Edits to a minibinder directed at a WXG100 family protein

The target was a WXG100 family type VII secretion target from Chloroflexota.

Target sequence: MNDDITVMDLNATEDASMMLANVFDEIQKQMAMVQMALQFIEENGRGKWLDAVRDDVDMLQLQLTESAALTADISDYLFDMVNTFRGDSEYVDGDDLEDYE

Starting binder sequence: SIIIIIAIAILISIAKDQNEYNEEMEKLTGKKMPKYDSIIDRLEDLKDDIKDDDDDDDDDDEEEEELLGNLFEASKALNKKQEKDIKKLKKLI

Predicted complex (target, then binder):
């Protein structure tokens, strides 16, 4: 619960959005490292434990994917708020094709 | 073998680090985040079961151990970066 100052600090909000985008990228890299660790297990493991490890890794990857998706959603939400308050409203007629010389 | 145990320890470390991140994100945002407690418990049980098996360390592959150590260090460095980003986010909110 935030206080009720009219604190659309757009620079801070944009920074928060960018930090969350960075975290999204970092989670994606963790997911790649999970797959590399699994590869080591598959190359050295036996079938008995291997199925259980694969199941656990699959669940870990799903939860990492969900965590990354939620992180990206919040980042996108903050970015959209910044654009709205800066007046980056839908300027759609930016086709200035007359810049022909 | 020791290679498998190290690889599972890396998985556990990643899950624990991300569990802490998700907990902080829930506090900061109010949005529900996944929890890794069940996965951590299952991976720790698997690691213990593999250690109890007789697949001893007759033939340590030091090169693969070094590669796994590098992977672990990369994972921890990435988590430190993630923690810094969360700390900055806390200051902005």
């Amino acid at each position: 619960m935030n206080d009720d100052i009219t604190v659309m600090d757009l620079n801070a909000t944009e920074d928060a959005s960018m930090m969350l985008a960075n975290v999204f990228d970092e989670i994606q890299k963790q997911m790649a490292m999970v797959q590399m660790a699994l590869q080591f297990i598959e190359e050295n493991g036996r079938g008995k434990w291997l199925d259980a490890v694969r199941d656990d890794v699959d669940m870990l990857q799903l939860q990492l994917t969900e965590s990354a998706a939620l992180t990206a959603d919040i980042s996108d939400y903050l970015f959209d708020m910044v654009n709205t308050f800066r007046g980056d409203s839908e300027y759609v007629d930016g086709d200035d094709l007359e810049d022909y010389e | 073998s020791i290679i498998i145990i190290i690889a599972i320890a890396i998985l556990i470390s990643i899950a624990k680090d991300q569990n802490e991140y998700n907990e902080e994100m829930e506090k900061l945002t109010g949005k529900k985040m996944p929890k890794y407690d069940s996965i951590i418990d299952r991976l720790e049980d698997l690691k213990d079961d593999i250690k109890d098996d007789d697949d001893d360390d007759d033939d340590d592959d030091e090169e693969e151990e070094e590669l796994l150590g590098n992977l672990f260090e990369a994972s921890k460095a990435l988590n430190k970066k993630q923690e810094k980003d969360i700390k900055k986010l806390k200051k902005l909110i």

All structures and outcomes described here were computed, and none was measured in a laboratory.

Mutant 1. Gln18→Trp + Leu68→Glu caused a large decrease in predicted affinity relative to the starting binder, the initial incumbent. Gln18, in binder helix 1, had rested against target Leu64, and Leu68, in helix 3, against target Phe40. The mutant could not be placed reliably, so its contacts were unknown. Added bulk at 18 or a charge beside an aromatic ring could each have been responsible.

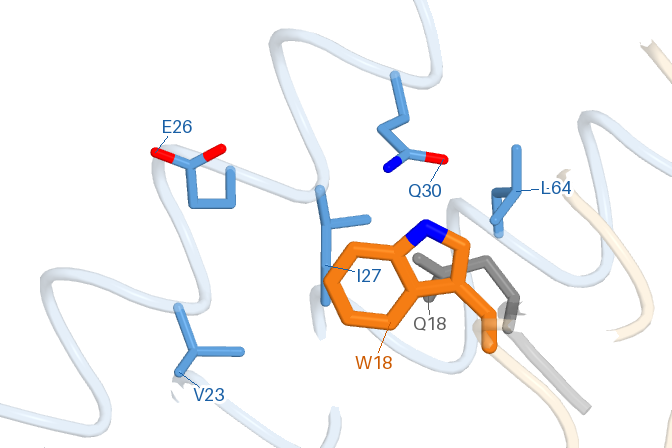
Gln18→Trp near target Val23, Glu26, Ile27, Gln30 and Leu64, with the old side chain gray, the new one orange and target residues blue. Each close-up shows one of several predicted models, with close polar atoms joined by dashes; the description keeps to bonds found in a majority of the models.

Mutant 2. Ile50→Leu + Leu68→Phe was computed to be strongly unfavorable. Leu50, in binder helix 2, still met target Trp49, and Phe68 still met target Phe40. Elsewhere in helix 2, Leu43 and Leu46 lost target Asp56 and Ala52, respectively. The larger ring may have shifted the fit, although the edits were not separated.

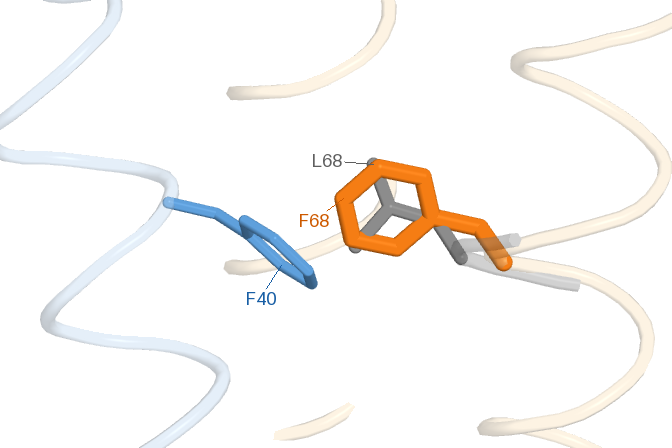
Leu68→Phe beside target Phe40.

Mutant 3. With Lys35→Val + Leu89→Lys, predicted affinity fell sharply. Binder loop residue 35 lost its backbone hydrogen bond to target Gln63. Leu89, near the end of helix 3, had covered target Ala16 and Leu20, whereas lysine found no stable partner, plausibly because its charge suited that nonpolar patch poorly.

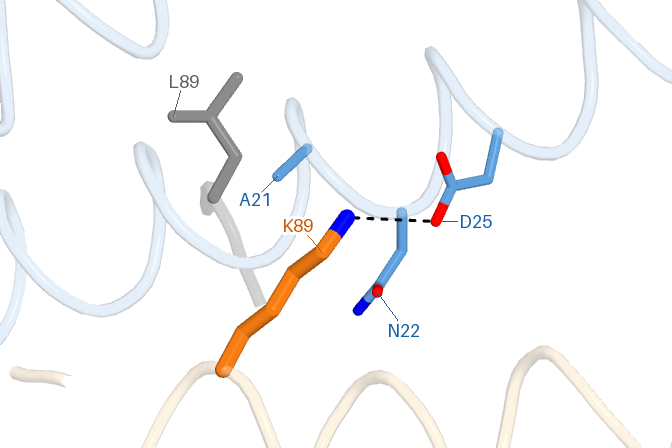
Leu89→Lys with the old binder laid onto the new pose, near target Ala21, Asn22 and Asp25.

Mutant 4. Ala15→Glu + Leu71→Ile decreased predicted affinity. In binder helix 1, Ala15 had only grazed target Leu60, and glutamate now lay against it. In helix 3, Ile71 kept target Met33 and Met36 but lost Ala37. A carboxylate against leucine and branching closer to the backbone at 71 were both possible costs.

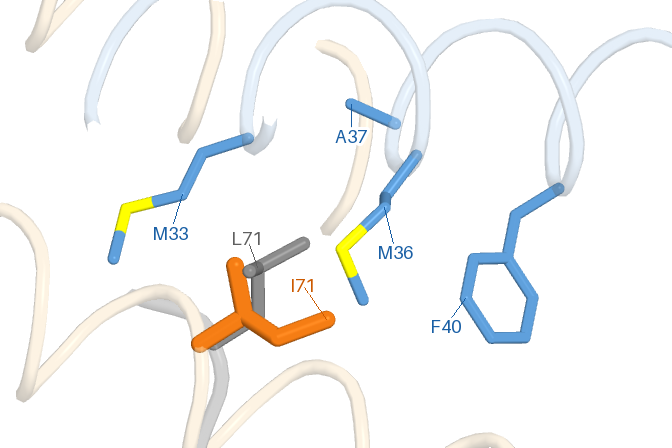
Leu71→Ile among target Met33, Met36, Ala37 and Phe40.

Mutant 5. Leu68→Phe + Ala74→Tyr was highly unfavorable in the calculation. The helix 3 positions kept their respective target partners, Phe40 and Met33, but binder Tyr36 lost target Leu64 and binder Leu43 lost target Asp56. Phe68 had now appeared in another large decrease, suggesting that the ring fitted poorly, though Tyr74 also added bulk.

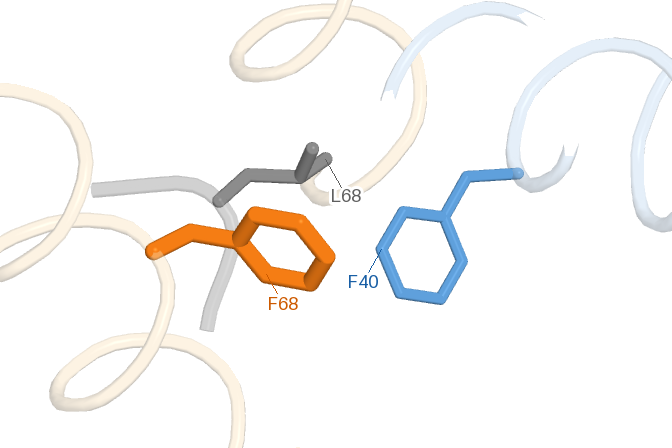
Leu68→Phe next to target Phe40.

Mutant 6. Ile14→Met + Pro34→Leu lowered predicted affinity substantially. Met14, in binder helix 1, added target Met33 to the existing contacts with Gln30 and Val34. In the loop, Leu34 retained target Gln63 and Glu66 but lost Ser67. These modest changes did not explain the size of the decrease.

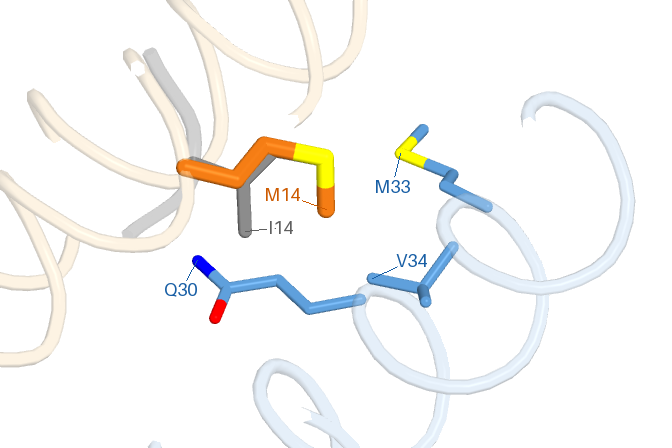
Ile14→Met with target Gln30, Met33 and Val34.

Mutant 7. Ile14→Phe + Ile50→Tyr was computed to be unfavorable. Phe14 reached target Leu64 as well as Gln30 and Val34, and Tyr50 stayed on target Trp49. Binder Leu11, however, lost target Val57. As with Met14, a wider reach brought no net benefit, perhaps because it disturbed neighboring packing.

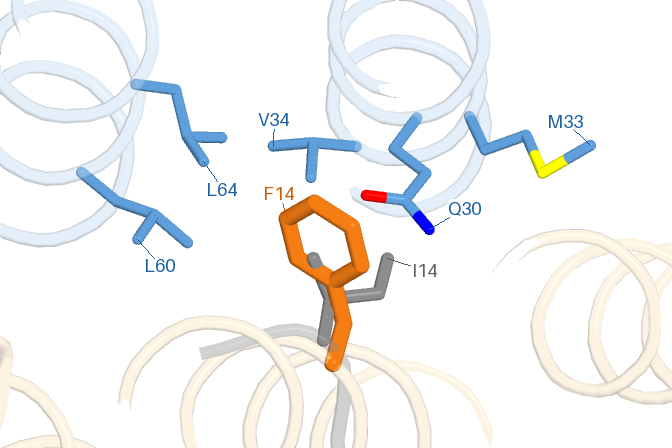
Ile14→Phe amid target Gln30, Met33, Val34, Leu60 and Leu64.

Mutant 8. Tyr36→Phe + Leu78→Ser increased predicted affinity, and this mutant became the incumbent. Phe36, in binder helix 2, preserved the ring's contacts with target Leu60, Gln63 and Leu64 while giving up hydrogen bonds to the backbone of the latter two. Leu78, in helix 3, had lain across target Glu26, Lys29, Gln30 and Met33. Serine instead hydrogen-bonded to Gln30 and to both the side chain and backbone of Glu26. A plain ring plausibly suited the leucines, and a hydroxyl the mostly polar patch, but neither edit was tested alone.

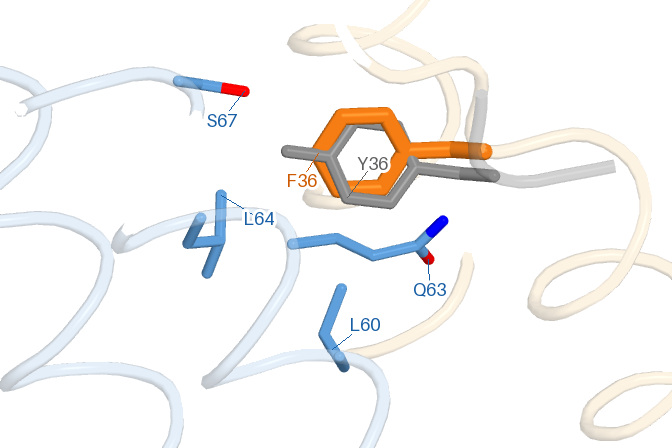
Tyr36→Phe beside target Leu60, Gln63, Leu64 and Ser67.

Mutant 9. Ala15→Val + Tyr21→His left predicted affinity about level with the new incumbent, and neither edit was kept. In binder helix 1, Val15 made fuller contact with target Leu60, while His21 lost the tyrosine's contact with target Val23. The effects may have been small or may have cancelled.

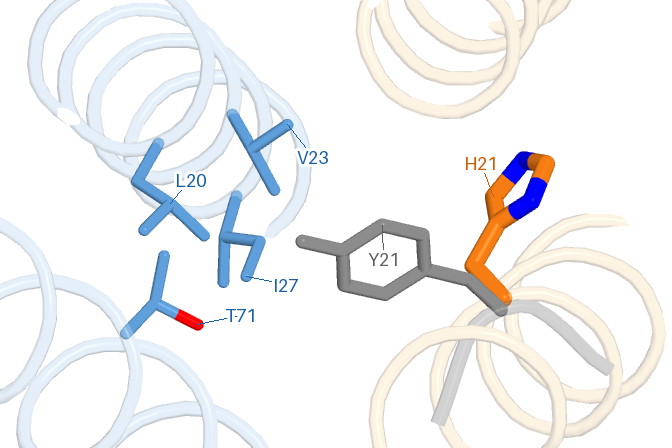
Tyr21→His near target Leu20, Val23, Ile27 and Thr71.

Mutant 10. Glu23→Lys + Asp53→Glu was computed to be neutral. Binder position 23, in helix 1, had no lasting target contact with either charge. Position 53, in helix 2, only brushed target Trp49 with either acid. Such peripheral positions probably had little influence.

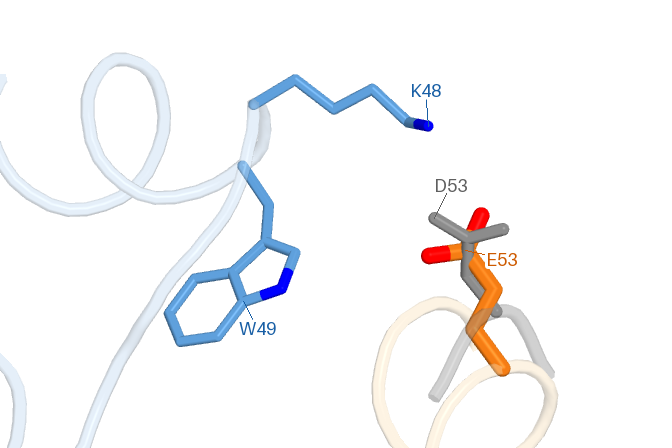
Asp53→Glu near target Lys48 and Trp49.

Mutant 11. After Lys35→Glu + Asp53→Ser, predicted affinity was essentially unchanged. Glu35 kept the hydrogen bond to target Gln63, which used the binder's backbone and so could survive a charge reversal, although it had been lost in the mutant carrying Val35. Ser53 gave up only a marginal contact with target Trp49.

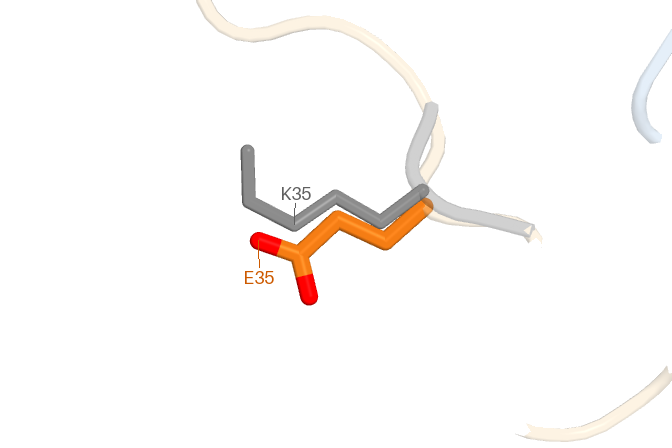
Lys35→Glu, with no target residue close enough to be drawn.

Mutant 12. Pro34→Glu + Lys81→Gln made no appreciable difference to predicted affinity. Glu34 lost the proline's contacts with target Ser67 and Leu70 and sat near the like charge of target Glu66. Gln81, in binder helix 3, stayed against target Glu26 and removed a positive charge from beside target Lys29. One repulsion may have been traded for another.

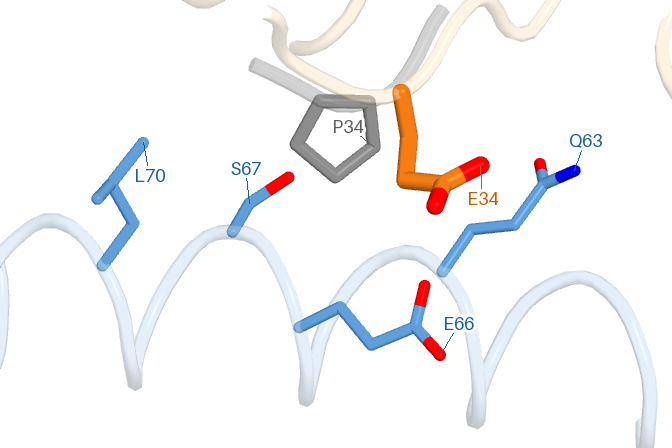
Pro34→Glu beside target Gln63, Glu66, Ser67 and Leu70.

Mutant 13. Ile4→Ala + Ile50→Leu was neither favorable nor unfavorable in the calculation. Ala4, near the start of binder helix 1, kept target Asn44 but lost Ile41, Gly45 and Trp49. Leu50 remained on that tryptophan, and binder Leu46 joined it, possibly compensating. This tolerance of Leu50 cast further suspicion on Phe68 in mutant 2.

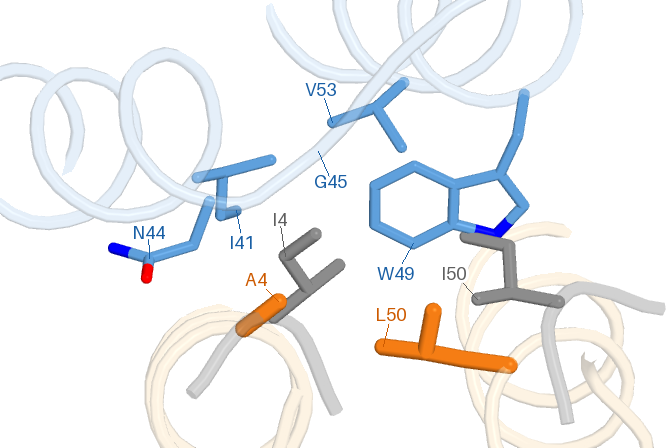
Ile4→Ala + Ile50→Leu with target Ile41, Asn44, Gly45, Trp49 and Val53.

Mutant 14. Ile8→Pro + Leu68→Ala brought a decrease in predicted affinity. Pro8 maintained contact with target Ile41, but proline lacks a backbone amide hydrogen and may have strained binder helix 1. Ala68 scarcely reached target Phe40. Together with the glutamate and phenylalanine mutants, this suggested that position 68 needed a medium-sized aliphatic side chain.

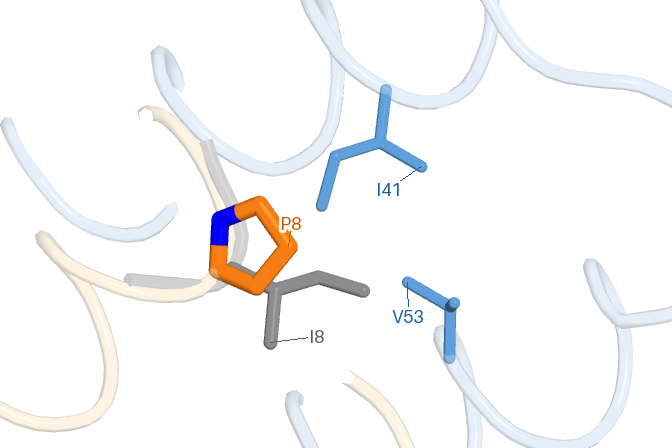
Ile8→Pro near target Ile41 and Val53.

Mutant 15. For Leu11→Phe + Leu71→Ala, the computed effect was severely unfavorable. Phe11, in binder helix 1, added target Val57 to Val34, Ala37 and Leu60, but binder Ile3 and Ile4 both lost target Asn44. Ala71 lost target Ala37 and hardly reached Met33 and Met36. One site may have been overfilled and the other left hollow.

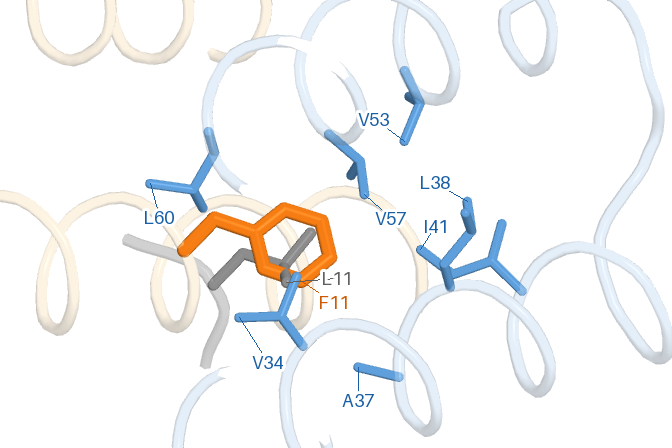
Leu11→Phe among target Val34, Ala37, Leu38, Ile41, Val53, Val57 and Leu60.

Mutant 16. Pro34→Gln + Lys81→Tyr greatly reduced predicted affinity. Gln34 touched target Gln63 in place of Glu66, Ser67 and Leu70. Tyr81 kept target Glu26 and gained a hydrogen bond to target Asn22, while binder Leu92 lost target Asp15. Since mutant 12 had tolerated replacing both residues, removal of proline or lysine was not a sufficient explanation, and the cause remained unclear.

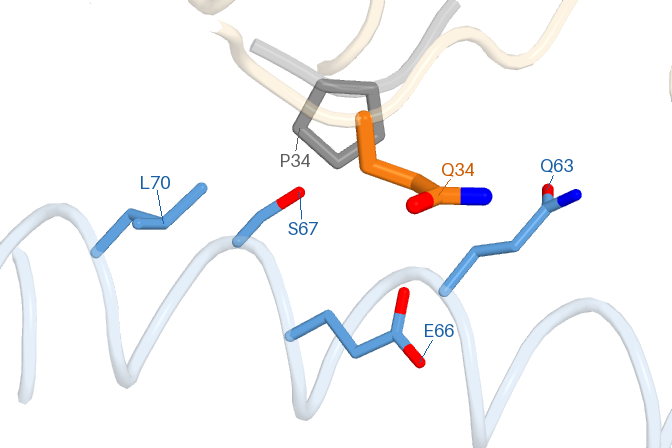
Pro34→Gln with target Gln63, Glu66, Ser67 and Leu70.

Mutant 17. Leu11→Tyr + Ala74→Trp was predicted to be unfavorable. Tyr11 gained target Val57 and hydrogen-bonded to the backbone of target Val34 and Leu38, while Trp74 spread from target Met33 to Lys29 and Met36. As with Phe11, binder Ile3 and Ile4 lost target Asn44, suggesting that a ring at 11 displaced the start of helix 1.

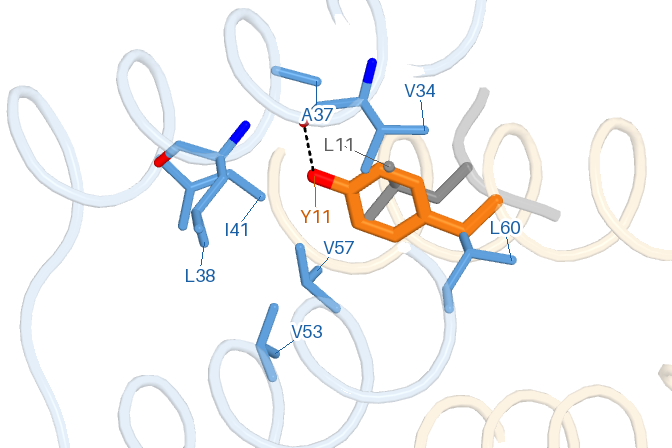
Leu11→Tyr amid target Val34, Ala37, Leu38, Ile41, Val53, Val57 and Leu60.

Mutant 18. Glu64→Asp + Leu71→His produced a steep drop in predicted affinity. Asp64, in binder helix 3, kept target Phe40 and escaped the like charge of target Glu43, but lost a hydrogen bond to target Asn44. His71 retained only target Met36, losing Met33 and Ala37. Like isoleucine and alanine, this polar ring apparently filled the hydrophobic site less well than leucine.

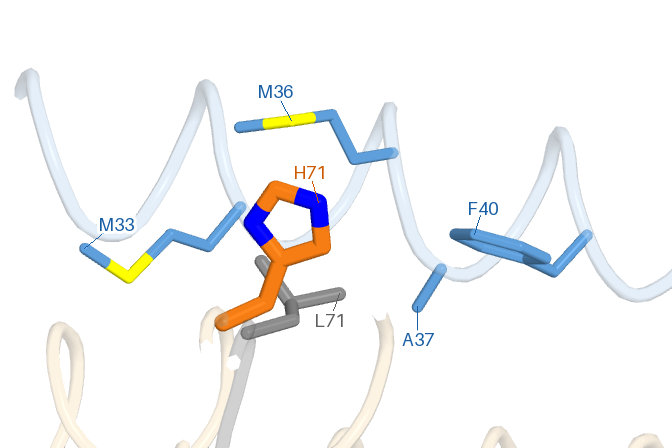
Leu71→His beside target Met33, Met36, Ala37 and Phe40.

Mutant 19. Gln18→Asn + Ile39→Thr was computed to be favorable, and this mutant replaced the incumbent. Asn18 stayed against target Leu64 and gained a hydrogen bond to target Gln30. Thr39, in binder helix 2, kept target Leu60 and exchanged contacts with Asp56 and Met59 for a hydrogen bond to Gln63. Short polar side chains plausibly suited these borders between leucine and glutamine, although their separate contributions were unknown.

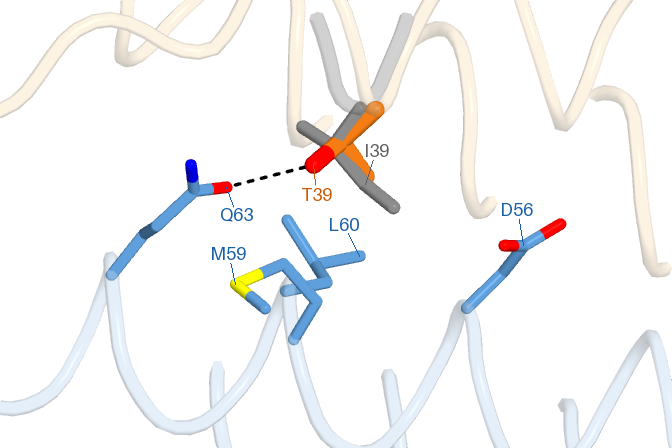
Ile39→Thr near target Asp56, Met59, Leu60 and Gln63.

Mutant 19 was the best design overall. It carried Gln18→Asn + Tyr36→Phe + Ile39→Thr + Leu78→Ser, and had a confidently modelled interface and higher predicted affinity than the starting binder.

Final binder sequence: SIIIIIAIAILISIAKDNNEYNEEMEKLTGKKMPKFDSTIDRLEDLKDDIKDDDDDDDDDDEEEEELLGNLFEASKASNKKQEKDIKKLKKLI

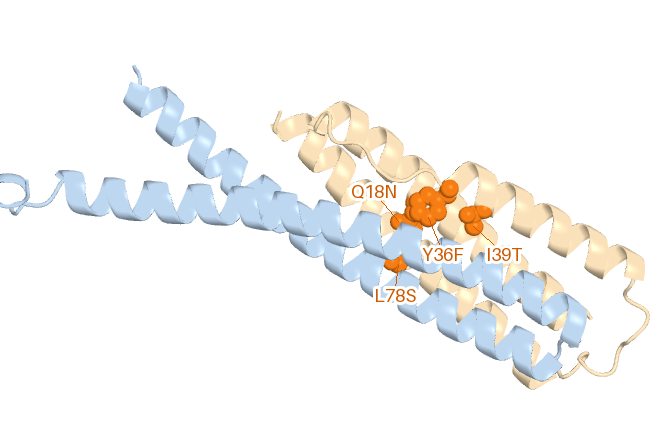
The final complex, with the target pale blue, the binder pale orange and side chains that differ from the start as orange spheres.

For this target, the predictions favored an aliphatic core of closely matched size. Binder Leu11 and Ile14 lay around target Val34, Leu68 against target Phe40, and Leu71 across target Met33, Met36 and Ala37, with a small Ala74 alongside. Binder Phe36 covered target Leu60 and Leu64, and Leu89 met target Ala16. Bordering this core, the predictions favored short polar side chains: binder Asn18 and Ser78 toward target Gln30, Ser78 also toward target Glu26, and Thr39 toward target Gln63. Binder positions 23 and 53 appeared permissive.

The predictions argued against aromatic rings at binder positions 11, 14, 68 and 74, charges at 68 and 89, replacement of Leu71, and proline within helix 1. Because every edit was made in a pair, these preferences remained inferences. Additional contacts from larger side chains repeatedly failed to raise predicted affinity, whereas both improvements came with smaller side chains and new hydrogen bonds to polar target residues.